# Substitutions in a nanobody against archaeal elongation factor 1-beta

Target, archaeal elongation factor 1-beta: MGAVAVILRVMPESPEVDIEALKAAIREKIPGVSDMRDEPIGFGLVALKVATVIQDEEGATDGIESQFLDIPGVDRAEIVDLSRMI

Starting nanobody, numbered sequentially along its chain: QVQLQESGGGLVQAGGSLRLSCTTSGFPVNIGVVSWFRQAPGEEREFVGAIWEKDGSLDYADSVKGRFTISRDNAKNTFYLQMNSLKTEDTAVYYCAKLDVFVVNGDYYIGDYWGQGTQVTVSS

Predicted starting complex, target first:
Amino acid sequence: MGAVAVILRVMPESPEVDIEALKAAIREKIPGVSDMRDEPIGFGLVALKVATVIQDEEGATDGIESQFLDIPGVDRAEIVDLSRMI
Amino acid sequence: QVQLQESGGGLVQAGGSLRLSCTTSGFPVNIGVVSWFRQAPGEEREFVGAIWEKDGSLDYADSVKGRFTISRDNAKNTFYLQMNSLKTEDTAVYYCAKLDVFVVNGDYYIGDYWGQGTQVTVSS
Repeated sequence: MGAVAVILRVMPESPEVDIEALKAAIREKIPGVSDMRDEPIGFGLVALKVATVIQDEEGATDGIESQFLDIPGVDRAEIVDLSRMI
Repeated sequence: QVQLQESGGGLVQAGGSLRLSCTTSGFPVNIGVVSWFRQAPGEEREFVGAIWEKDGSLDYADSVKGRFTISRDNAKNTFYLQMNSLKTEDTAVYYCAKLDVFVVNGDYYIGDYWGQGTQVTVSS
């Protein structure tokens, strides 16, 4: 089916979460991670913007948010942009 | 300007081989996926295969597995589709395309880019 690019915003559970450890866990567990950047969001909080490029198989983006939630220290993950090559 | 250009299409007998090229230019960052698609007259465009630029991972449609191979030139900017054991049903216009993620002022953007296509005709 080609490729799909997904950009997500990942919120840590607290400001005390080790952001570098969280980035390492994401790279290890989430398929297709191309890049990540810190995103300051106010009130001393920092989110992660995660760019992924994965195979667009049936259901490819299903559960990607849940995969992030399985990583310790993640409070929520939200798709903020998605484009597929069709 | 970002451009993709296919070349190498033509007429070939069934059972034969042909190699298509996709030359890319103008991309500021090469962290995307280069894909081959094909479209026969009156049919929907069909995925053929893809290569991930970051790690060289490959994917192929079932209809071409074992017959087609995607590769890239060491000099970069050129991707190949090697087509072997061609069948008449492989007749189509072949497109290369790139899905890319790029950064502008600290934000991620997604772009998709397509070549103009190259005709492959497989005769019986």

All structures and effects on binding described here are computed predictions, not measurements.

## I110S

The first variant puts serine in place of the nanobody's I110, a CDR3 residue that rests on target strand residues A5, I7, D81, L82 and S83. It comes out behind in the prediction, so the starting sequence remains the working design. The complex cannot be modelled reliably, but a small polar side chain probably leaves this partly hydrophobic patch poorly covered.

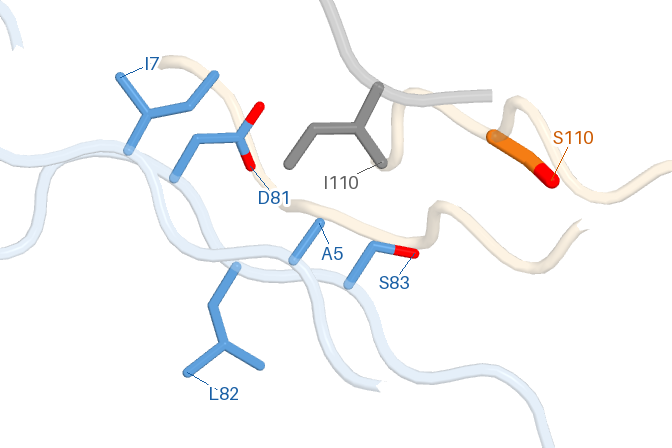
I110S laid onto the earlier design's pose, with the old side chain in gray, the new one in orange and target A5, I7, D81, L82 and S83 in blue. Only one of the repeated predictions is pictured each time, with dashes for its possible hydrogen bonds; only those that persist from model to model count as bonds in the text.

## D112N

D112, also in CDR3, only grazes target M85. Changing it to asparagine brings a large predicted gain, and the variant becomes the working design.

N112 hydrogen-bonds to target S83 and the backbone of target R84, while the nanobody's D59 gains a hydrogen bond to target Q55. Asparagine is about the size of aspartate but is neutral and can donate hydrogen bonds, which likely suits this strand better.

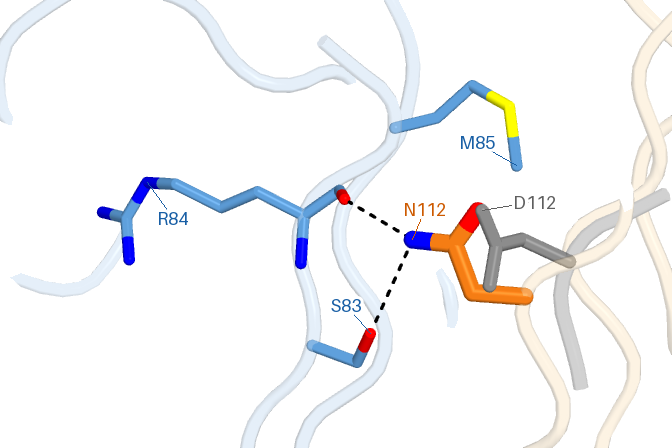
D112N beside target S83, R84 and M85.

## V29S

Serine replaces V29, a CDR1 residue with no lasting contact with the target. The calculation favors this substitution, and it joins D112N in the working design.

S29 also stays off the target. Elsewhere, the nanobody's W52 gains packing against target V53, and its I31 loses contact with target S34. The benefit may be indirect, perhaps through the way CDR1 settles.

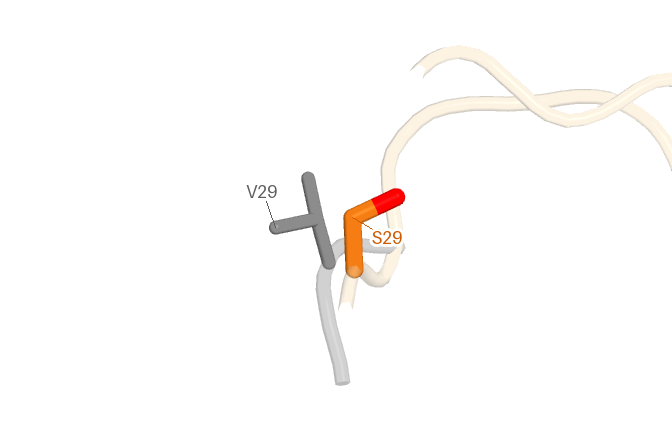
V29S, with no target residue near enough to draw.

## I110M

This variant places methionine at CDR3 position 110, where isoleucine covers target A5, I7 and D81 through S83. The result is a predicted loss, and isoleucine stays.

Methionine reaches the same residues, but hydrogen bonds disappear between nanobody N112 and target S83, and between nanobody K54 and the backbone of target V33. Hydrophobicity alone seems insufficient, and the longer, more flexible chain may seat the nanobody differently.

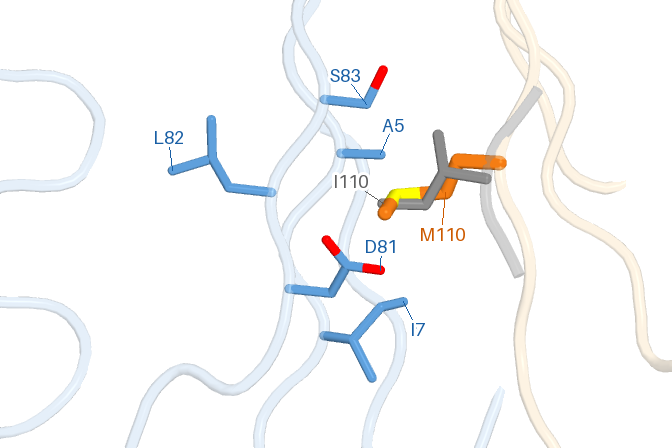
I110M with target A5, I7, D81, L82 and S83.

## N105D

N105 lies in CDR3 without steadily touching the target. Substituting aspartate leaves the prediction essentially level, and the change is not kept. D105 finds no partner either, which probably explains why the added charge matters little.

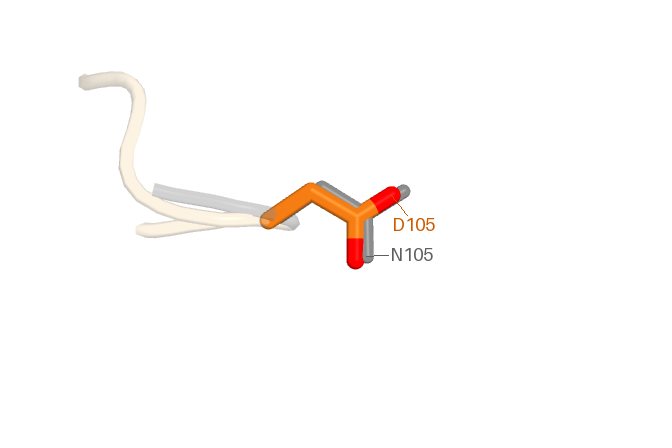
N105D, with no target residue within drawing range.

## L99F

L99 in CDR3 sits against target A3, V4, A5 and M85. With phenylalanine in its place, the variant falls far behind in the prediction and is set aside. No dependable pose emerges, so the new contacts are uncertain. A rigid aromatic ring may be too bulky for the space that leucine occupies.

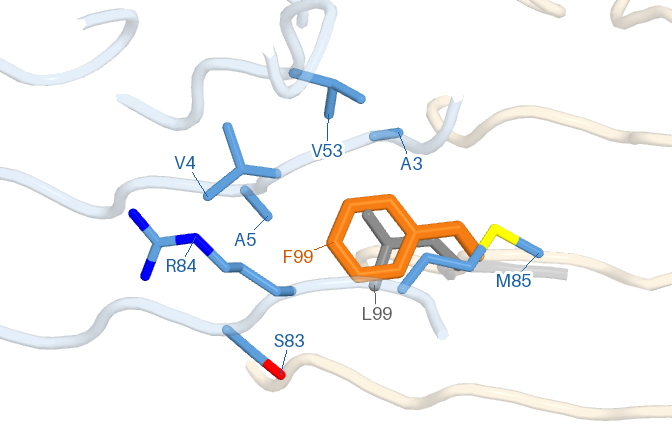
L99F among target A3, V4, A5, V53, S83, R84 and M85.

## N30V

Valine replaces N30, a CDR1 residue that makes no persistent target contact. The calculation has no real preference, and the working design keeps asparagine.

V30 makes no steady contact itself, although neighboring I31 now leans on target S34, A51 and V53. Nanobody W52 and K54 lose their hydrogen bonds to the backbones of target V53 and V33, respectively. These shifts may offset one another.

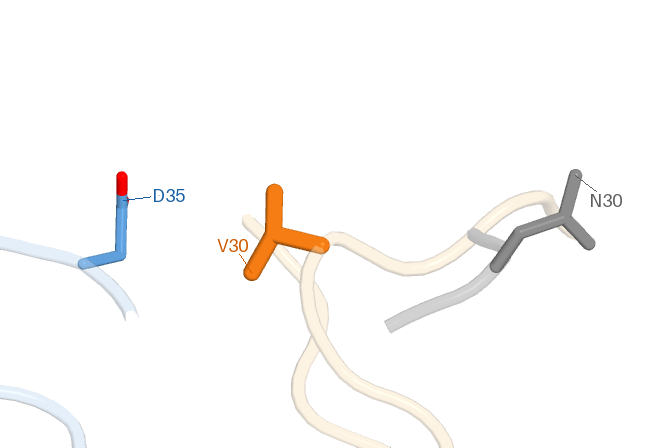
N30V near target D35, with the old binder laid onto the new pose.

## V33M

The nanobody's own V33, in CDR1, touches target A3 and V53. Methionine here is disfavored by the calculation, so valine is retained.

M33 contacts the same residues, while nanobody W52 loses its hydrogen bond to the backbone of target V53. The extra length wins no new partner and may crowd a spot that a short side chain already fills.

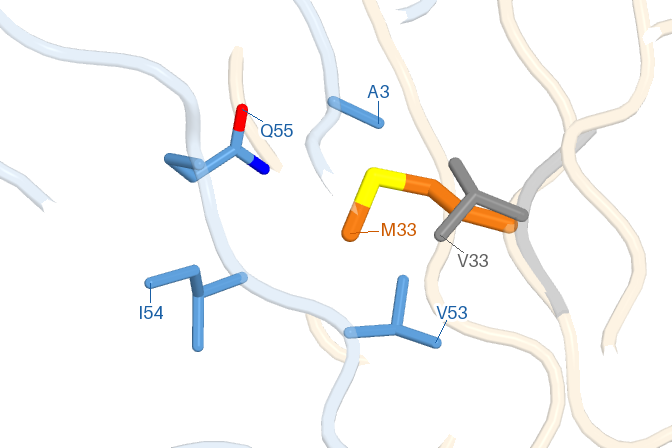
The nanobody's V33M substitution beside target A3, V53, I54 and Q55.

## Y108F

Y108 in CDR3 spreads over target I7, D35, M36, R37, K49 and A51, hydrogen-bonding to D35 and the backbone of M36. Phenylalanine removes its hydroxyl group. The variant comes out about even in the prediction and is not adopted.

F108 lacks those hydrogen bonds but keeps the packing and adds target V50, while nanobody W52 loses its packing on target V53. The tyrosine's polar contacts appear dispensable, possibly because they only replace similar bonds to water.

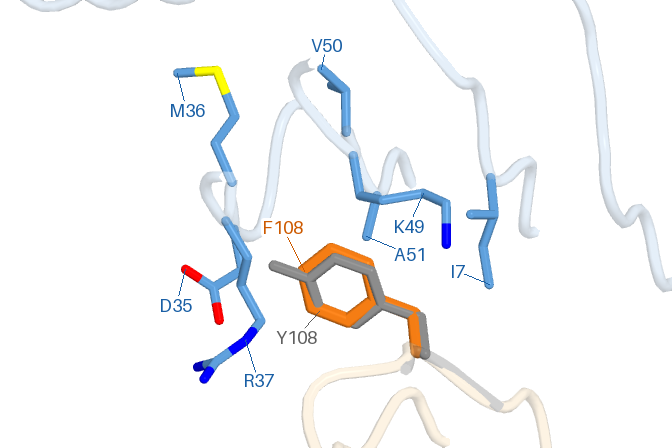
Y108F against target I7, D35, M36, R37, K49, V50 and A51.

## V101W

V101 in CDR3 lightly brushes target A5, I7, A51 and V53. Exchanging it for tryptophan produces a large predicted loss, and the working design is unchanged.

The nanobody can no longer be placed with confidence. Overcrowding is a plausible cause, since light contact does not mean that there is room for a much larger side chain.

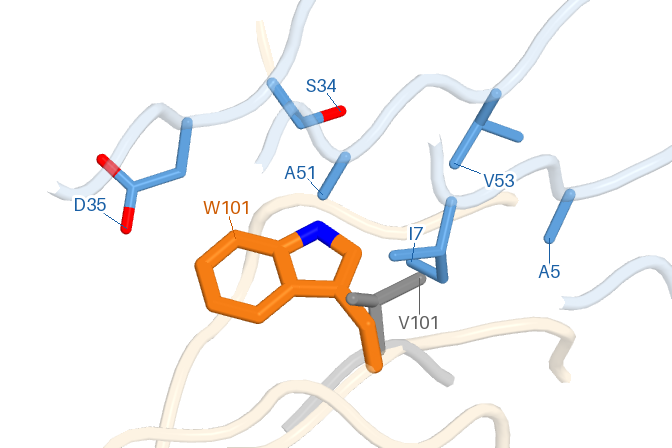
V101W with target A5, I7, S34, D35, A51 and V53.

## L58T

Threonine takes the place of L58, a CDR2 residue that does not consistently meet the target. Predicted binding hardly moves, and leucine stays. T58 is likewise out of contact, so its smaller size and greater polarity probably have little bearing on the interface.

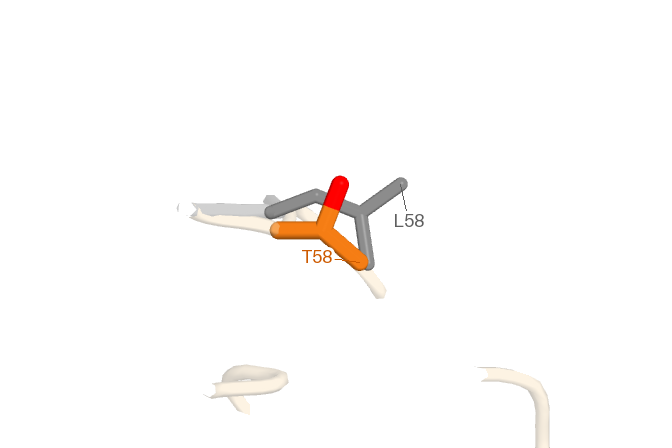
L58T, with no target residue close enough to show.

## I110R

Arginine brings a positive charge to CDR3 position 110, where isoleucine contacts target D81 along with A5, I7, L82 and S83. The calculation strongly disfavors the variant, and it is dropped.

There is no trustworthy pose to inspect. Although the nearby aspartate could in principle pair with arginine, a long charged side chain likely fits poorly against the nonpolar part of the patch.

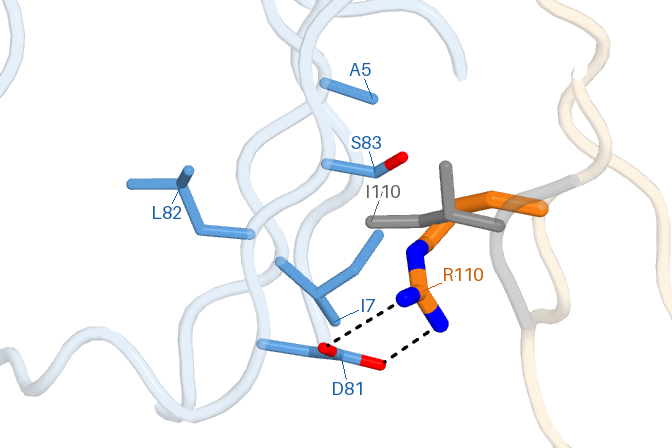
I110R beside target A5, I7, D81, L82 and S83.

## I110Q

Glutamine, polar but uncharged, now replaces I110 over the same stretch of target A5, I7 and D81 through S83. This variant comes out far behind in the prediction and is not carried forward.

Q110 still touches target A5, I7 and S83 and hydrogen-bonds to D81, but no longer packs against L82. Nanobody K54 also loses its bond to the backbone of target V33. The new hydrogen bond apparently cannot repay the loss of isoleucine's nonpolar fit.

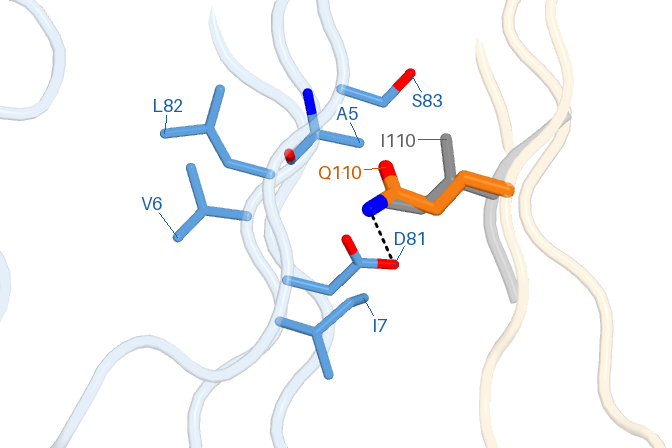
I110Q with target A5, V6, I7, D81, L82 and S83.

## Y108Q

This substitution removes the CDR3 ring that lies across target I7, D35 through R37, K49 and A51. With glutamine at 108, the prediction is roughly unchanged, and tyrosine remains in the working design.

Q108 contacts target I7, D35, R37 and K49, hydrogen-bonding to D35 and the K49 backbone. Nanobody I31 and V101 gain packing on target S34 and A51, respectively. Against that, the nanobody loses W52's hydrogen bond to the target V53 backbone, D107's salt bridge with target K49 and N112's packing on target M85. This more polar area seems to accept either a ring or an amide.

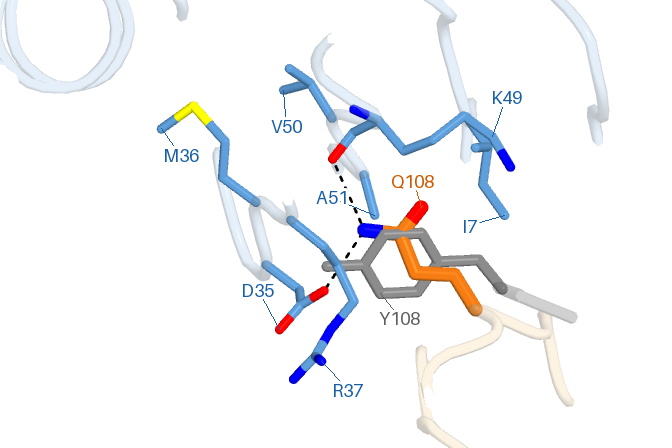
Y108Q against target I7, D35, M36, R37, K49, V50 and A51.

## P28T

P28 in CDR1, which has no stable contact with the target, becomes threonine. The variant comes out ahead in the prediction and is the new working design, carrying V29S and D112N with it.

T28 does not engage the target either, but nearby I31 regains its contact with target S34. Removing proline's backbone constraint may let the loop sit more comfortably. That contact also appears with N30V and Y108Q, however, so it does not explain the gain by itself.

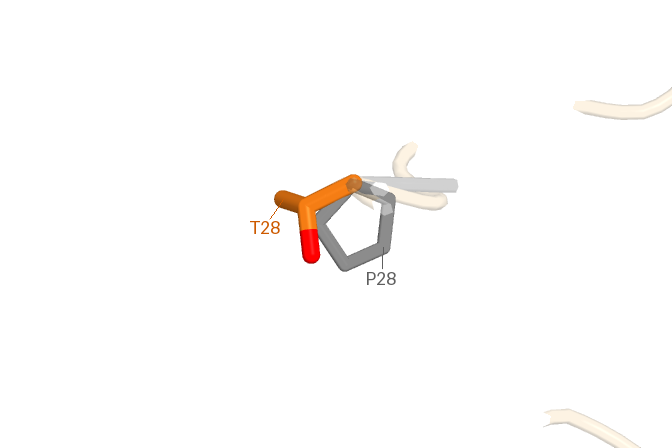
P28T, with no target residue near enough to appear.

## L99F with T28 in place

Phenylalanine again replaces the CDR3 leucine that rests on target A3, V4, A5 and M85, now in the updated working design. The predicted loss is large, and L99 is kept.

This time the ring can be placed: it retains leucine's partners and also reaches target V53, S83 and R84. Touching more residues need not mean fitting better, and both results are consistent with a site too tight for phenylalanine.

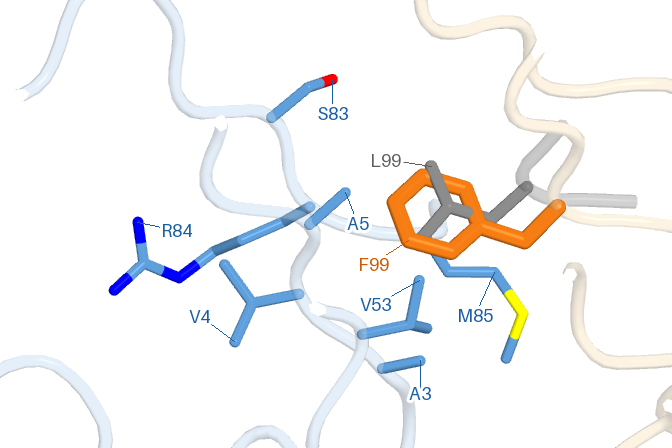
L99F surrounded by target A3, V4, A5, V53, S83, R84 and M85.

## W52F

W52 in CDR2 lies along target V53, I54 and Q55 and hydrogen-bonds to the V53 backbone. A change to phenylalanine is close to neutral in the calculation and is not retained.

F52 cannot make that bond, but it preserves the packing and adds target A3, while framework residue F37 picks up target I86. A smaller aromatic side chain seems sufficient here.

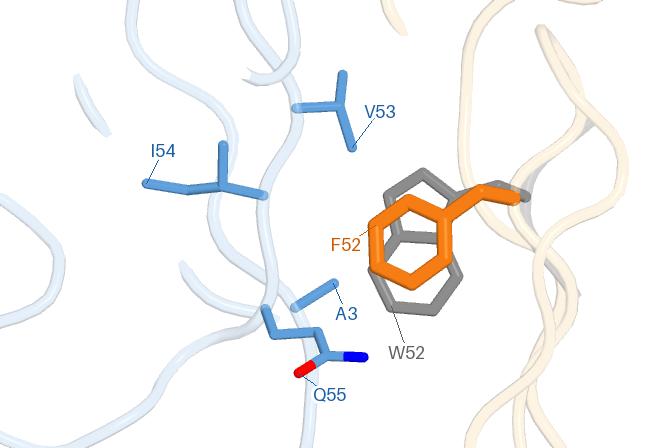
W52F alongside target A3, V53, I54 and Q55.

## I110V

Valine keeps the branching of I110 but trims a carbon from the side chain that spans target A5, I7 and D81 through S83. It is heavily disfavored by the calculation, so isoleucine stays.

V110 holds on to target A5, I7 and S83 but loses D81 and L82, and nanobody I31 slips off target S34. Taken with the other substitutions at 110, this suggests that the patch needs isoleucine's reach as well as its shape and nonpolar character.

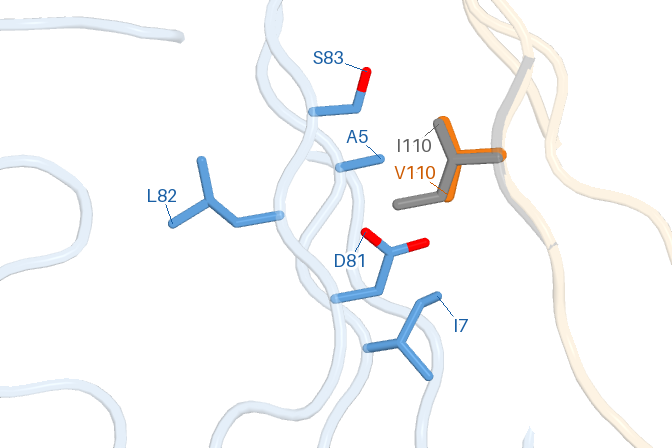
I110V near target A5, I7, D81, L82 and S83.

## D59E

D59 in CDR2 touches target Q55, and glutamate lengthens it while preserving the charge. The two designs are about tied in the prediction, and aspartate is kept. E59 meets the same target residue, suggesting that this contact tolerates either length.

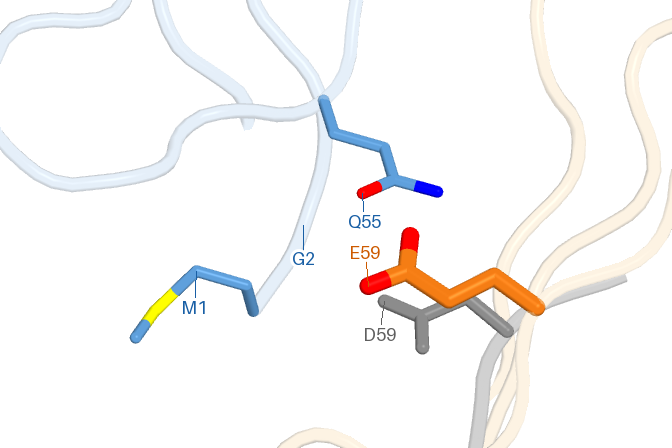
D59E with target M1, G2 and Q55.

## P28T, V29S and D112N together

The best design in the series combines these three substitutions. It comes out far ahead of the start in the prediction, and its interface is modelled with moderate confidence.

Final nanobody: QVQLQESGGGLVQAGGSLRLSCTTSGFTSNIGVVSWFRQAPGEEREFVGAIWEKDGSLDYADSVKGRFTISRDNAKNTFYLQMNSLKTEDTAVYYCAKLDVFVVNGDYYIGNYWGQGTQVTVSS

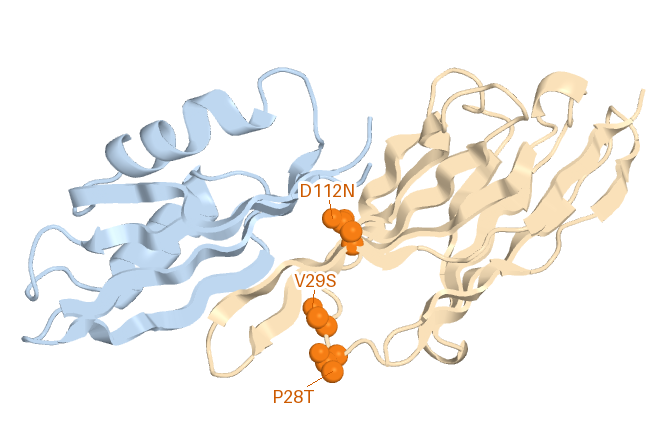
The whole final complex, with the target in pale blue, the nanobody in pale orange and its substituted T28, S29 and N112 side chains as orange spheres.

## What this target wants from a binder

The predictions favor closely sized aliphatic side chains against the target's strands. The nanobody supplies I110 over target A5, I7 and D81 through S83, and L99 against target A3 through A5 and M85, with compact valines at its positions 33 and 101. Extra bulk at 33, 99 or 101 is disfavored in the variants tried, as are shorter, unbranched, polar or charged replacements at 110.

Beside target S83 and R84, the calculation strongly prefers a neutral, hydrogen-bonding asparagine at nanobody position 112 to aspartate. It also favors threonine at 28 and serine at 29 over proline and valine, probably through an indirect effect on CDR1.

Other contacts allow more freedom in the predictions: nanobody position 108 accepts tyrosine, phenylalanine or glutamine, 52 accepts tryptophan or phenylalanine, and 59 accepts either acidic residue. Framework residues F37, R45, F47 and W114 meet the ends of the target chain in the model, though no variant tests what those positions need.